Biochemist: This site on a PepSY domain-containing protein from Roseivivax is crowded with carboxylates, with hydrophobic side chains and arginines among them. How does an antibody Fv pay for stripping water from so much charge?

The target sequence is: MTRSALAALLAALCPVPASAQQDASRPETGRADIVRIMDVLAGIRCEIAPDDIEPTRSGYALHDVLCPDGRYEIVLDDSLQITDRRRQ

The starting Fv is: VH: EVHLVESGGALVKPGGSLKLSCAASGFDFSILRASWVRQTPDKRLEWVATIRQGESNTYYPDSVKGQFTISRDNAKNTLYLQMSSLKSEDTAMYYCSIREFGGKDYWGQGTSVTVSS VL: DVLMTQTPLSLPVSLGDQASISCKSSQSLRDFDGRRRLEWYLQKPGQSPKLLVYKASRRASGVPDRFSGSGSGTDFTLKISRVEAEDLGTYYCFQRRLEPYAFGGGTKLEIK

Modelled complex:
């Protein structure tokens, strides 16, 4: 007897409202990804605090990035390429 | 294990100066922004300074700008608050606070500053 | 400057009650991507403040799921679904979206 068939039936009996899922869809950024993002920004002479890195559906939103010419909001894709950059 | 320990709080007369320290251990202090927050006797909390990792980027509310100077020594994992021209309204418990990431937030136990004649 | 107004100032409860604390900001705390840099802290007697909720709705590490935060750009709520004795103390909201950063005046959760 396999336990997987019983678990599948129990999941089907517990409907989940669509609105209850909004907070659970965004994992926190792991330490290794934080270090990689900080290294990418250091390569362009910018710095970010780890707490300002926000995961998004398609990459990252980077808040309060300090560069030599000012503060920025930056968007990265999953490949850590800059897709949007906006002066504060 | 992370520890933050403030020190340097004292009784001082109005017009005096005082330097507070916060010793940090258990994480890479040099990559984190750090802050001082004070709690006055009526239990109100007031943010008083923040410093970024780069040692030169500091932020203050107008109430203490020009009076307080936050600094850090990343080689010693230590945060400082230099206070000058102290007034009775600066009487408070002073906490250092460090936000790491992922909902991890650290506060010391505080050091008490009393400004009184 | 952003004014943070907490209500009520004192909240008497019985153990097991639901509790609700309001925090209103004088300006929107919403980031350009819709996030809100609104935090909730609990300070128990004789202790330093401890983070309960950040980004308006995310529980900090080790915080029980009976705590939940919610809110809009200016109106924020902390709910405790079943108050326990360890939850007693003073709750503060804190915004760090707009300099200067600011705490609310506090809400004391205490036994009736």
């Amino acid at each position: 007897m396999t336990r997987s068939a019983l678990a599948a039936l129990l999941a089907a009996l517990c409907p989940v409202p669509a609105s209850a899922q909004q907070d659970a869809s965004r994992p926190e950024t792991g330490r290794a990804d934080i270090v990689r993002i900080m290294d990418v920004l250091a390569g362009i002479r910018c710095e970010i605090a780890p707490d300002d890195i926000e995961p998004t559906r398609s990459g990252y939103a980077l808040h309060d990035v300090l560069c030599p010419d000012g503060r920025y909001e930056i968007v990265l894709d999953d490949s850590l390429q800059i897709t949007d950059r906006r002066r504060q | 294990e992370v520890h933050l320990v403030e020190s340097g709080g004292a009784l001082v007369k109005p017009g005096g100066s005082l330097k507070l320290s916060c010793a940090a251990s258990g994480f890479d202090f040099s990559i984190l922004r750090a802050s001082w927050v004070r709690q006055t006797p009526d239990k109100r909390l007031e943010w008083v300074a923040t410093i970024r990792q780069g040692e030169s980027n500091t932020y203050y509310p107008d109430s203490v700008k020009g009076q307080f100077t936050i600094s850090r020594d990343n080689a010693k994992n230590t945060l400082y608050l230099q206070m000058s021209s102290l007034k009775s309204e600066d009487t408070a418990m002073y906490y250092c606070s460090i936000r790491e990431f992922g909902g991890k937030d650290y506060w010391g136990q505080g050091t008490s500053v009393t400004v009184s004649s | 400057d952003v004014l943070m107004t907490q209500t009520p100032l004192s909240l008497p409860v019985s153990l097991g009650d639901q509790a609700s604390i309001s925090c209103k900001s004088s300006q929107s705390l919403r980031d350009f991507d819709g996030r809100r840099r609104l935090e909730w802290y609990l300070q128990k007697p004789g202790q330093s403040p401890k983070l309960l909720v950040y980004k308006a709705s995310r529980r900090a590490s080790g915080v029980p799921d009976r705590f939940s935060g919610s809110g809009s750009g200016t109106d924020f709520t902390l709910k405790i679904s079943r108050v326990e004795a360890e939850d007693l103390g003073t709750y503060y909201c804190f915004q760090r979206r707009l300099e200067p950063y600011a705490f609310g005046g506090g809400t004391k959760l205490e036994i009736k």

Structural biologist: Every structure and binding effect we discuss is computed, and none is measured. Numbering runs sequentially along each chain; H: and L: mark the antibody's heavy and light chains, and unprefixed residues belong to the target. Each step is compared with the incumbent, the best design so far.

Biochemist: How is binding affected by L:K55V?

Structural biologist: Negatively, in the prediction. L:Lys55 in CDR-L2 forms a salt bridge with Glu54, whereas valine makes no steady contact. A short, neutral side chain presumably cannot replace that pairing.

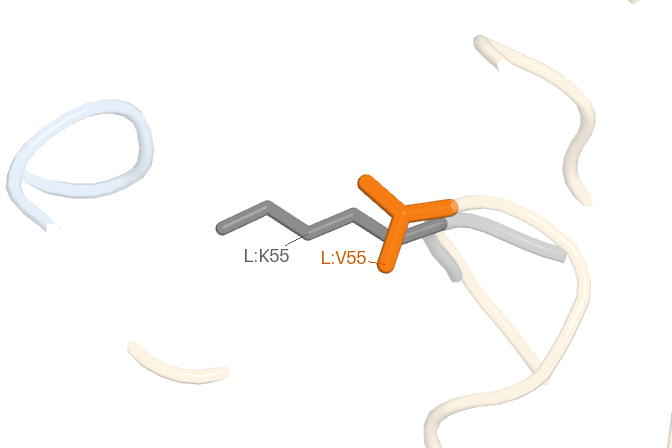
L:K55V, with no target residue near enough to draw; close-ups show old side chains in gray, new ones in orange and target residues in blue. Only one of the repeated predictions is pictured each time, with dashes for its possible hydrogen bonds; the discussion ignores those that don't recur across predictions.

Biochemist: Does H:L32G improve binding?

Structural biologist: No, it is predicted to make it worse. H:Leu32 in CDR-H1 rests against Pro50, and glycine gives up that nonpolar contact. The pose shifts, breaking salt bridges to Asp52 and Glu47, so the leucine may help position its charged neighbours.

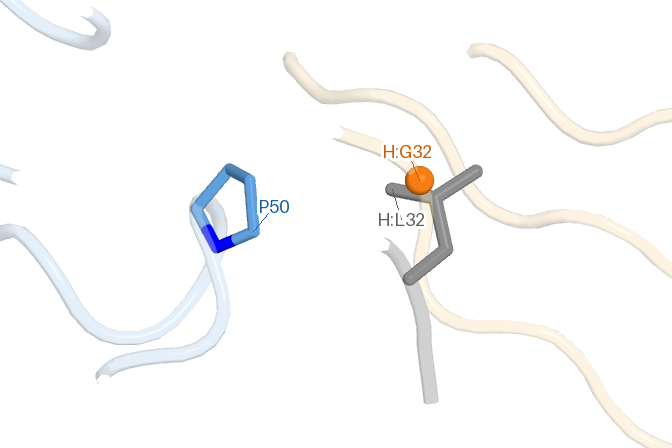
H:L32G beside Pro50.

Biochemist: Is binding lower or higher after L:R37G?

Structural biologist: Neither; the prediction is essentially the same. CDR-L1 loses its salt bridge to Asp52, but the pose adjusts and H:Arg33 picks up Asp51, which may compensate. The starting design remains the incumbent.

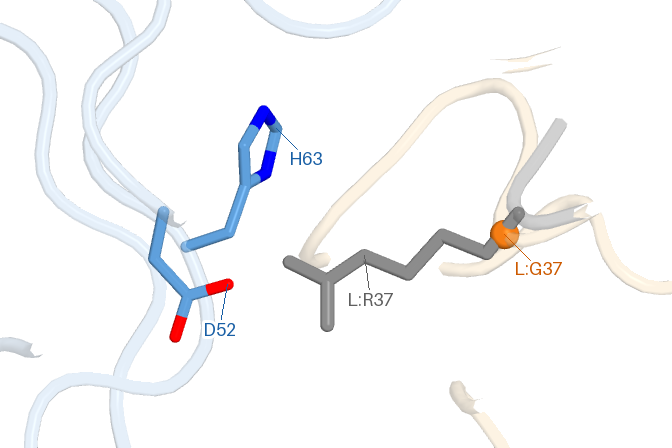
L:R37G with Asp52 and His63.

Biochemist: Imagine a version differing only by H:E100K. How would its affinity compare?

Structural biologist: Its expected affinity is lower. Either residue at this CDR-H3 position only grazes Pro50 and Asp51, so local contacts explain little. Elsewhere, L:Lys55 and L:Arg58 both lose Glu54. Extra positive charge is apparently no guarantee, even against an acidic site.

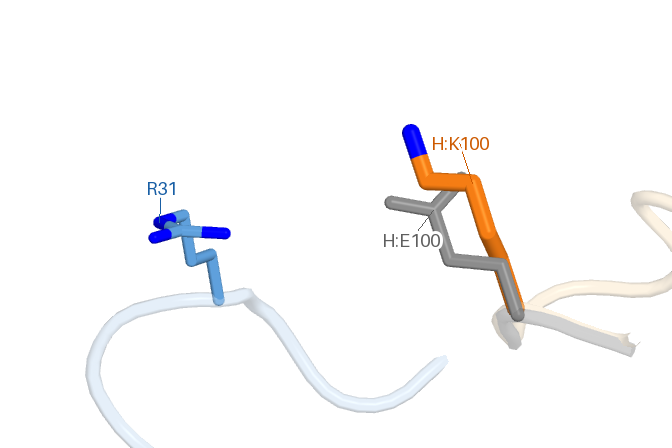
H:E100K near Arg31.

Biochemist: Which binds more tightly, H:F101L+L:R37K or the incumbent?

Structural biologist: The incumbent, by prediction. Leucine in CDR-H3 still touches Ile34 and Pro50, and lysine still pairs with Asp52, but salt bridges to Glu47 and Glu54 disappear elsewhere. Leucine may cover the nonpolar patch less fully than phenylalanine, though the two substitutions cannot be separated.

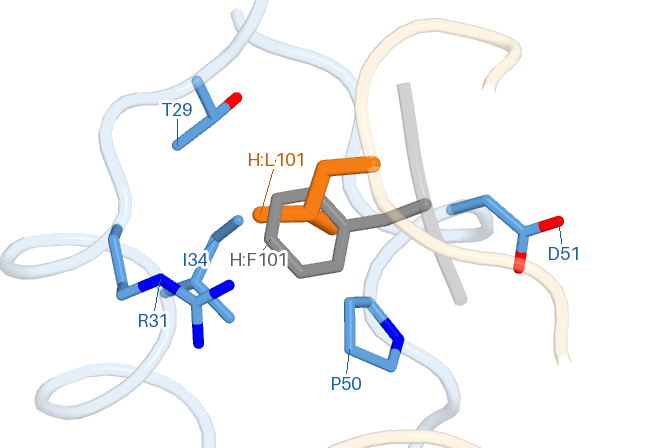
H:F101L with Arg31, Ile34, Pro50 and Asp51.

Biochemist: Does L:F32N+L:R35H make it bind better?

Structural biologist: No, modelled binding stays about the same. In CDR-L1, asparagine keeps the phenylalanine's contact with Glu73 but loses Arg86, while histidine gives up the arginine's salt bridge to Glu54. That glutamate retains its CDR-L2 partners, which may cushion the loss. Neither substitution is kept.

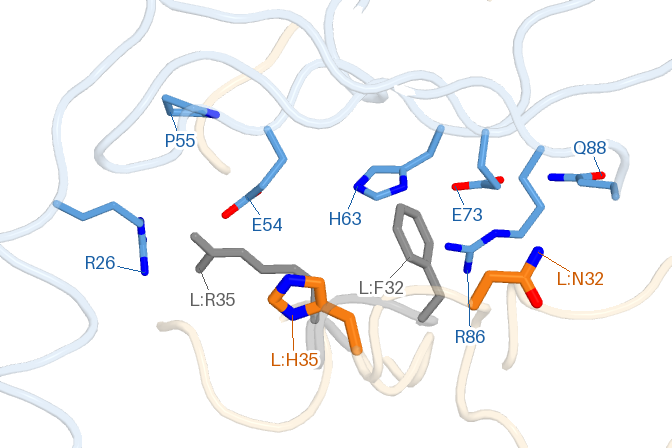
L:F32N+L:R35H with Glu54, His63, Glu73 and Arg86.

Biochemist: What does H:R52K do to binding?

Structural biologist: It improves it in the model, and becomes the incumbent. H:Arg52 in CDR-H2 bridges Glu47 and Asp64 and lies against Leu66. Lysine instead pairs with Asp52 and Asp64 and touches Ala49, while H:Arg33 gains Asp51. The compact ammonium group may suit this aspartate cluster, although salt bridges are also lost elsewhere.

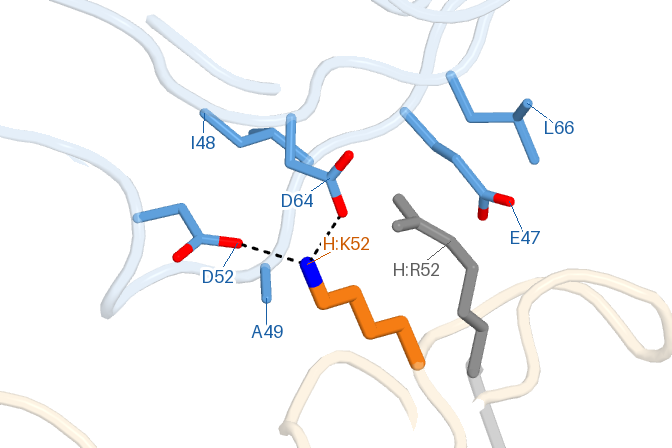
H:R52K among Glu47, Ala49, Asp52, Asp64 and Leu66.

Biochemist: Does H:I31F improve binding?

Structural biologist: No, computed binding is worse. Both side chains reach from CDR-H1 to Met38 and Pro50, but with the ring present, H:Phe101 loses Pro50. The extra bulk may disturb packing on this shared patch.

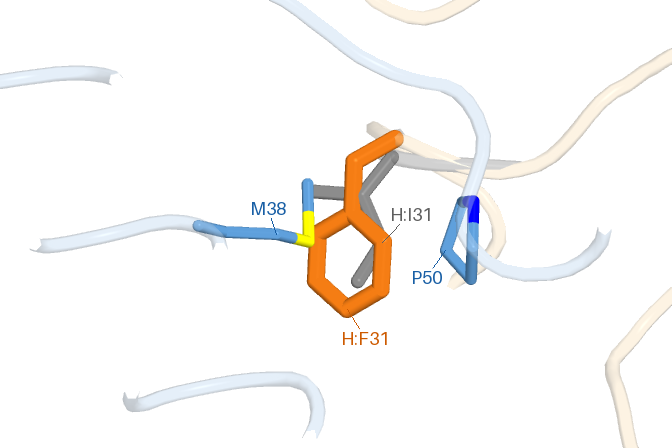
H:I31F against Met38 and Pro50.

Biochemist: Is binding lower or higher after L:E99D?

Structural biologist: Much lower by prediction, and the model cannot place the variant with any confidence. L:Glu99 in CDR-L3 pairs with Arg71 in the starting design but has no steady partner in the incumbent, so the contacts do not explain why one methylene matters so much.

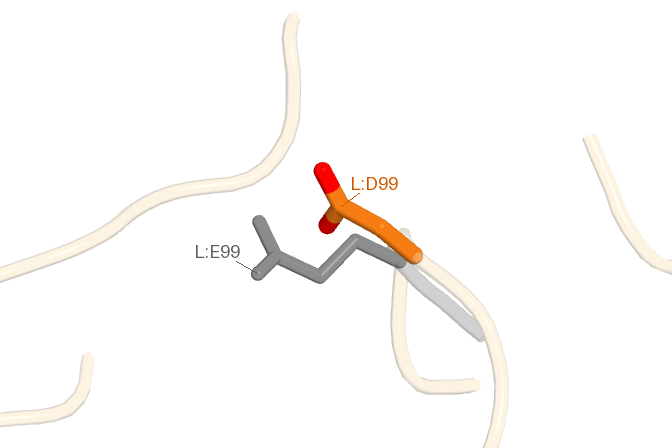
L:E99D laid onto the earlier design's pose, with no target residue near enough to draw.

Biochemist: Suppose we change the incumbent by H:K52R+H:S56E. How would affinity compare?

Structural biologist: Predicted affinity is higher, and both are carried forward. The pose shifts, and the restored arginine engages Glu47 and Asp64 through both side chains and backbone, also covering Leu66. Neither serine nor glutamate at H:56 in CDR-H2 makes steady contact. Yet H:S56E is now the only difference from the start, so it appears to help indirectly, perhaps by influencing the loop.

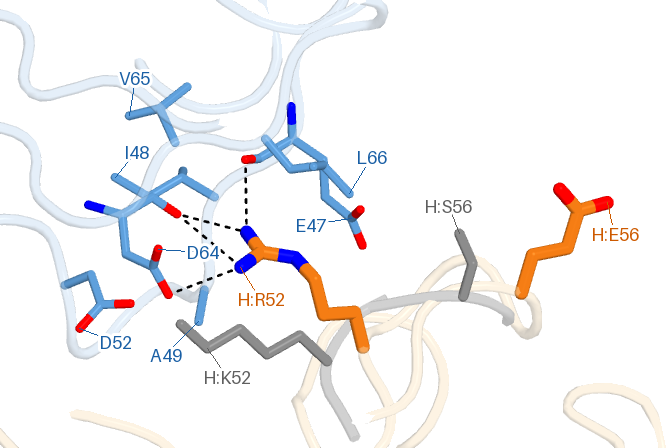
H:K52R+H:S56E with Glu47, Asp52, Asp64 and Leu66.

Biochemist: Compare H:Q53N+L:R37S with the incumbent. Which binds more tightly?

Structural biologist: The model favors the incumbent. Asparagine in CDR-H2 keeps the hydrogen bond to the Ile48 backbone but loses a backbone hydrogen bond with Glu47. Serine abandons L:Arg37's contacts with Asp52 and His63. Either loss could matter, though removing that arginine was tolerated in the starting design.

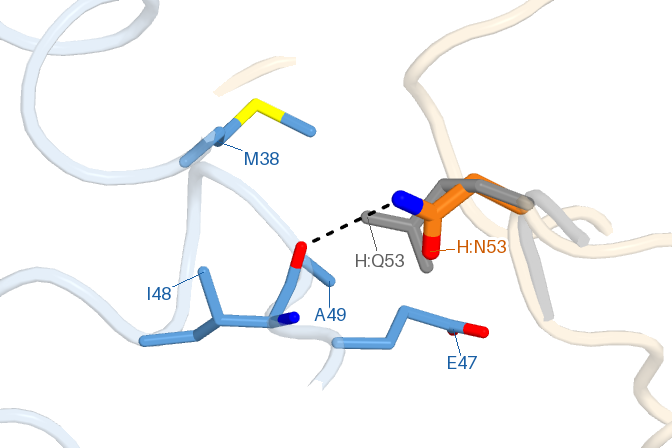
H:Q53N with Met38, Glu47, Ile48 and Ala49.

Biochemist: Does H:R33Y+H:Y59V make it bind better?

Structural biologist: No, it is predicted to bind far worse. Tyrosine in CDR-H1 contacts Ile48 and Ala49 but cannot replace the arginine's salt bridges to Asp52 and Asp64. Valine in CDR-H2 loses only a faint contact with Arg71. The pose shifts, and H:Leu32 leaves Pro50. I suspect the missing charge, but this pair does not isolate it.

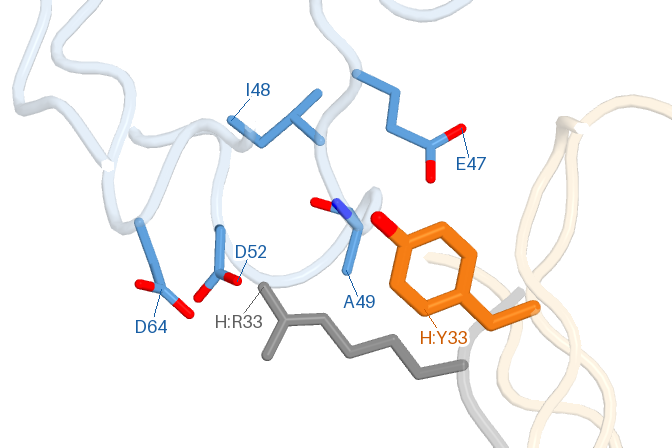
H:R33Y with Ile48, Ala49, Asp52 and Asp64.

Biochemist: How is binding affected by H:E56S+L:R37Y?

Structural biologist: Negatively, according to the model. Tyrosine hydrogen-bonds to Asp52 but loses the arginine's salt bridge and its hold on His63, while L:Arg35 and L:Lys55 let go of Glu54. H:56 still makes no steady contact, but undoing the apparently helpful glutamate could contribute too.

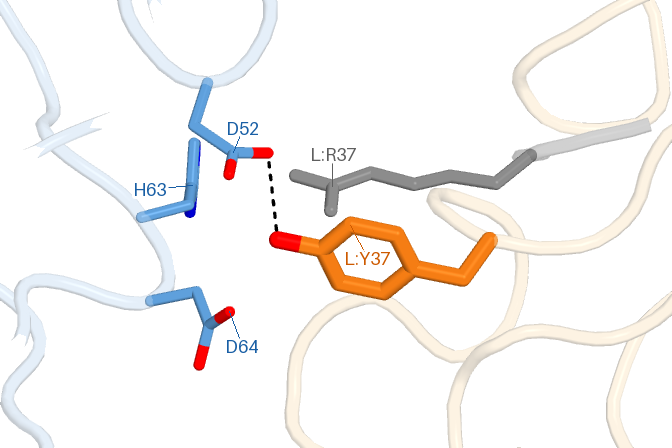
L:R37Y with Asp52, His63 and Asp64.

Biochemist: Does H:I31F improve binding in this incumbent?

Structural biologist: No, the prediction is again worse. Both residues touch Met38 and no contact is lost, so the cause is unclear. The same result in two backgrounds suggests that isoleucine's smaller, branched shape fits better.

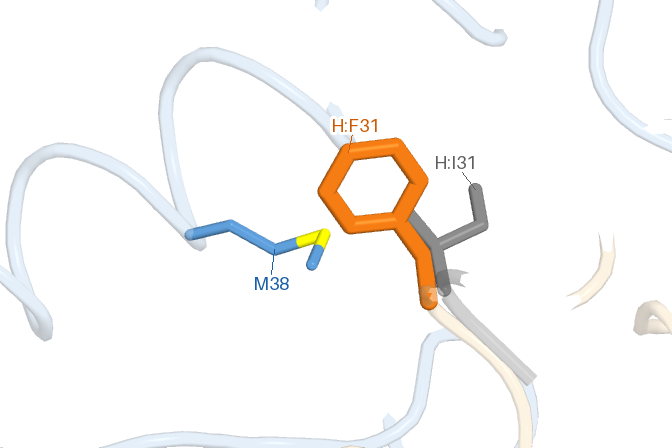
H:I31F beside Met38.

Biochemist: Is binding lower or higher after H:R52F+L:K55W?

Structural biologist: Far lower, as computed. Phenylalanine lies against Glu47 and Leu66 but offers no charge or side-chain hydrogen bonds. Tryptophan trades the Glu54 salt bridge for contact with Arg26 and Asp51. The pose shifts, and H:Arg33 and H:Arg99 lose salt bridges too. Aromatic surface seems a poor replacement for these cations, though their shares are unknown.

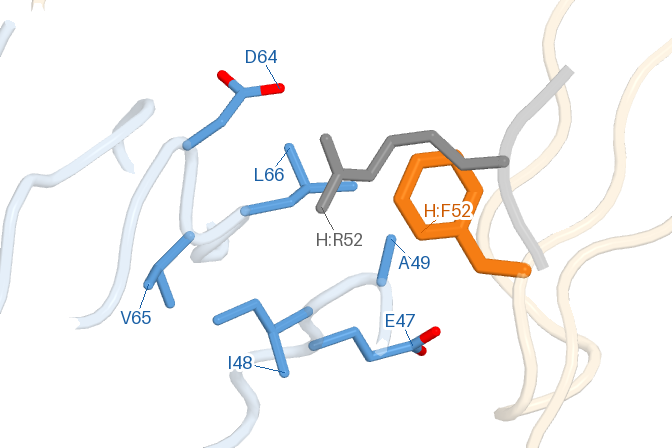
H:R52F with Glu47, Asp64 and Leu66.

Biochemist: Imagine changing only H:R33K. How would affinity compare?

Structural biologist: Expected affinity is higher, making this the incumbent. Lysine preserves the Ala49 contact and both salt bridges, to Asp52 and Asp64. Elsewhere, H:Tyr59 settles against Arg71 and L:Phe32 against His63. The slimmer cation may let the surrounding interface close more snugly.

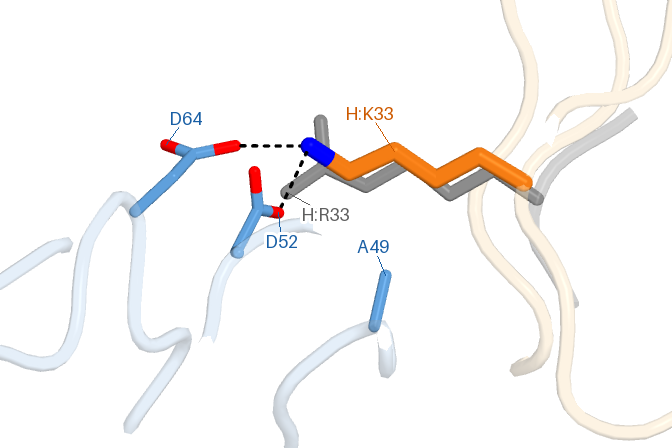
H:R33K with Ala49, Asp52 and Asp64.

Biochemist: Which binds more tightly, L:G34L or the incumbent?

Structural biologist: Neither; their predictions look equivalent. Glycine in CDR-L1 merely brushes Gln22, and leucine brushes Glu54, with gains and losses elsewhere. The position seems peripheral, and glycine stays.

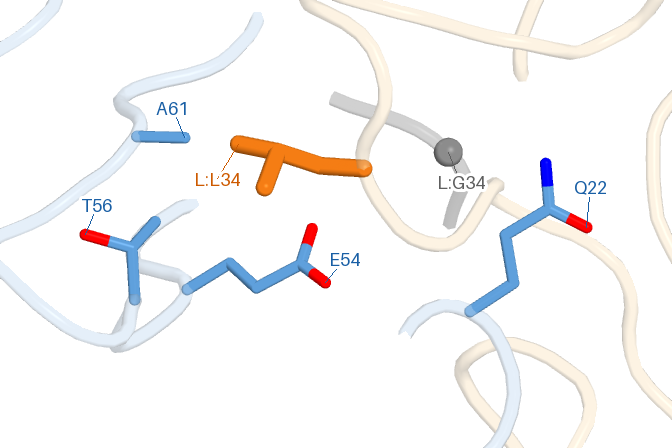
L:G34L near Gln22 and Glu54.

Biochemist: Which design comes out best overall?

Structural biologist: The one carrying H:R33K+H:S56E. Its predicted binding is far better than the start's, and its interface is modelled confidently.

Its sequence is: VH: EVHLVESGGALVKPGGSLKLSCAASGFDFSILKASWVRQTPDKRLEWVATIRQGEENTYYPDSVKGQFTISRDNAKNTLYLQMSSLKSEDTAMYYCSIREFGGKDYWGQGTSVTVSS VL: DVLMTQTPLSLPVSLGDQASISCKSSQSLRDFDGRRRLEWYLQKPGQSPKLLVYKASRRASGVPDRFSGSGSGTDFTLKISRVEAEDLGTYYCFQRRLEPYAFGGGTKLEIK

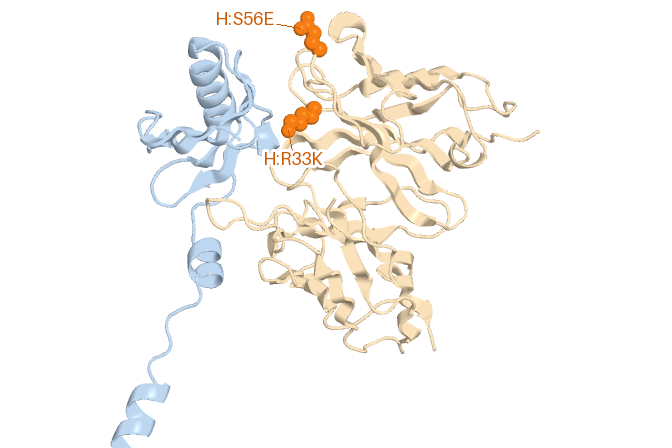
The final complex, with the target pale blue, the binder pale orange and side chains that differ from the start as orange spheres.

Biochemist: So what does this target want from a binder?

Structural biologist: The predictions favor well-placed cations: lysine at H:33 for Asp52 and Asp64, a basic residue at H:52 for the neighbouring carboxylates, and lysine at L:55 for Glu54. Arginine at H:52 does well alongside H:Glu56. H:Arg99 also pairs with Asp51, though it is never varied here.

Beside those charges, they favor fitted nonpolar contacts: H:Ile31 on Met38, H:Leu32 on Pro50 and, less certainly, H:Phe101 on Ile34 and Pro50. They also favor keeping L:Glu99, which pairs with Arg71 in the final model. Parts of CDR-L1 look more forgiving.

They argue against a ring at H:31, glycine at H:32, lysine at H:100 and aspartate at L:99, and against trading the main cations for aromatic or aliphatic side chains.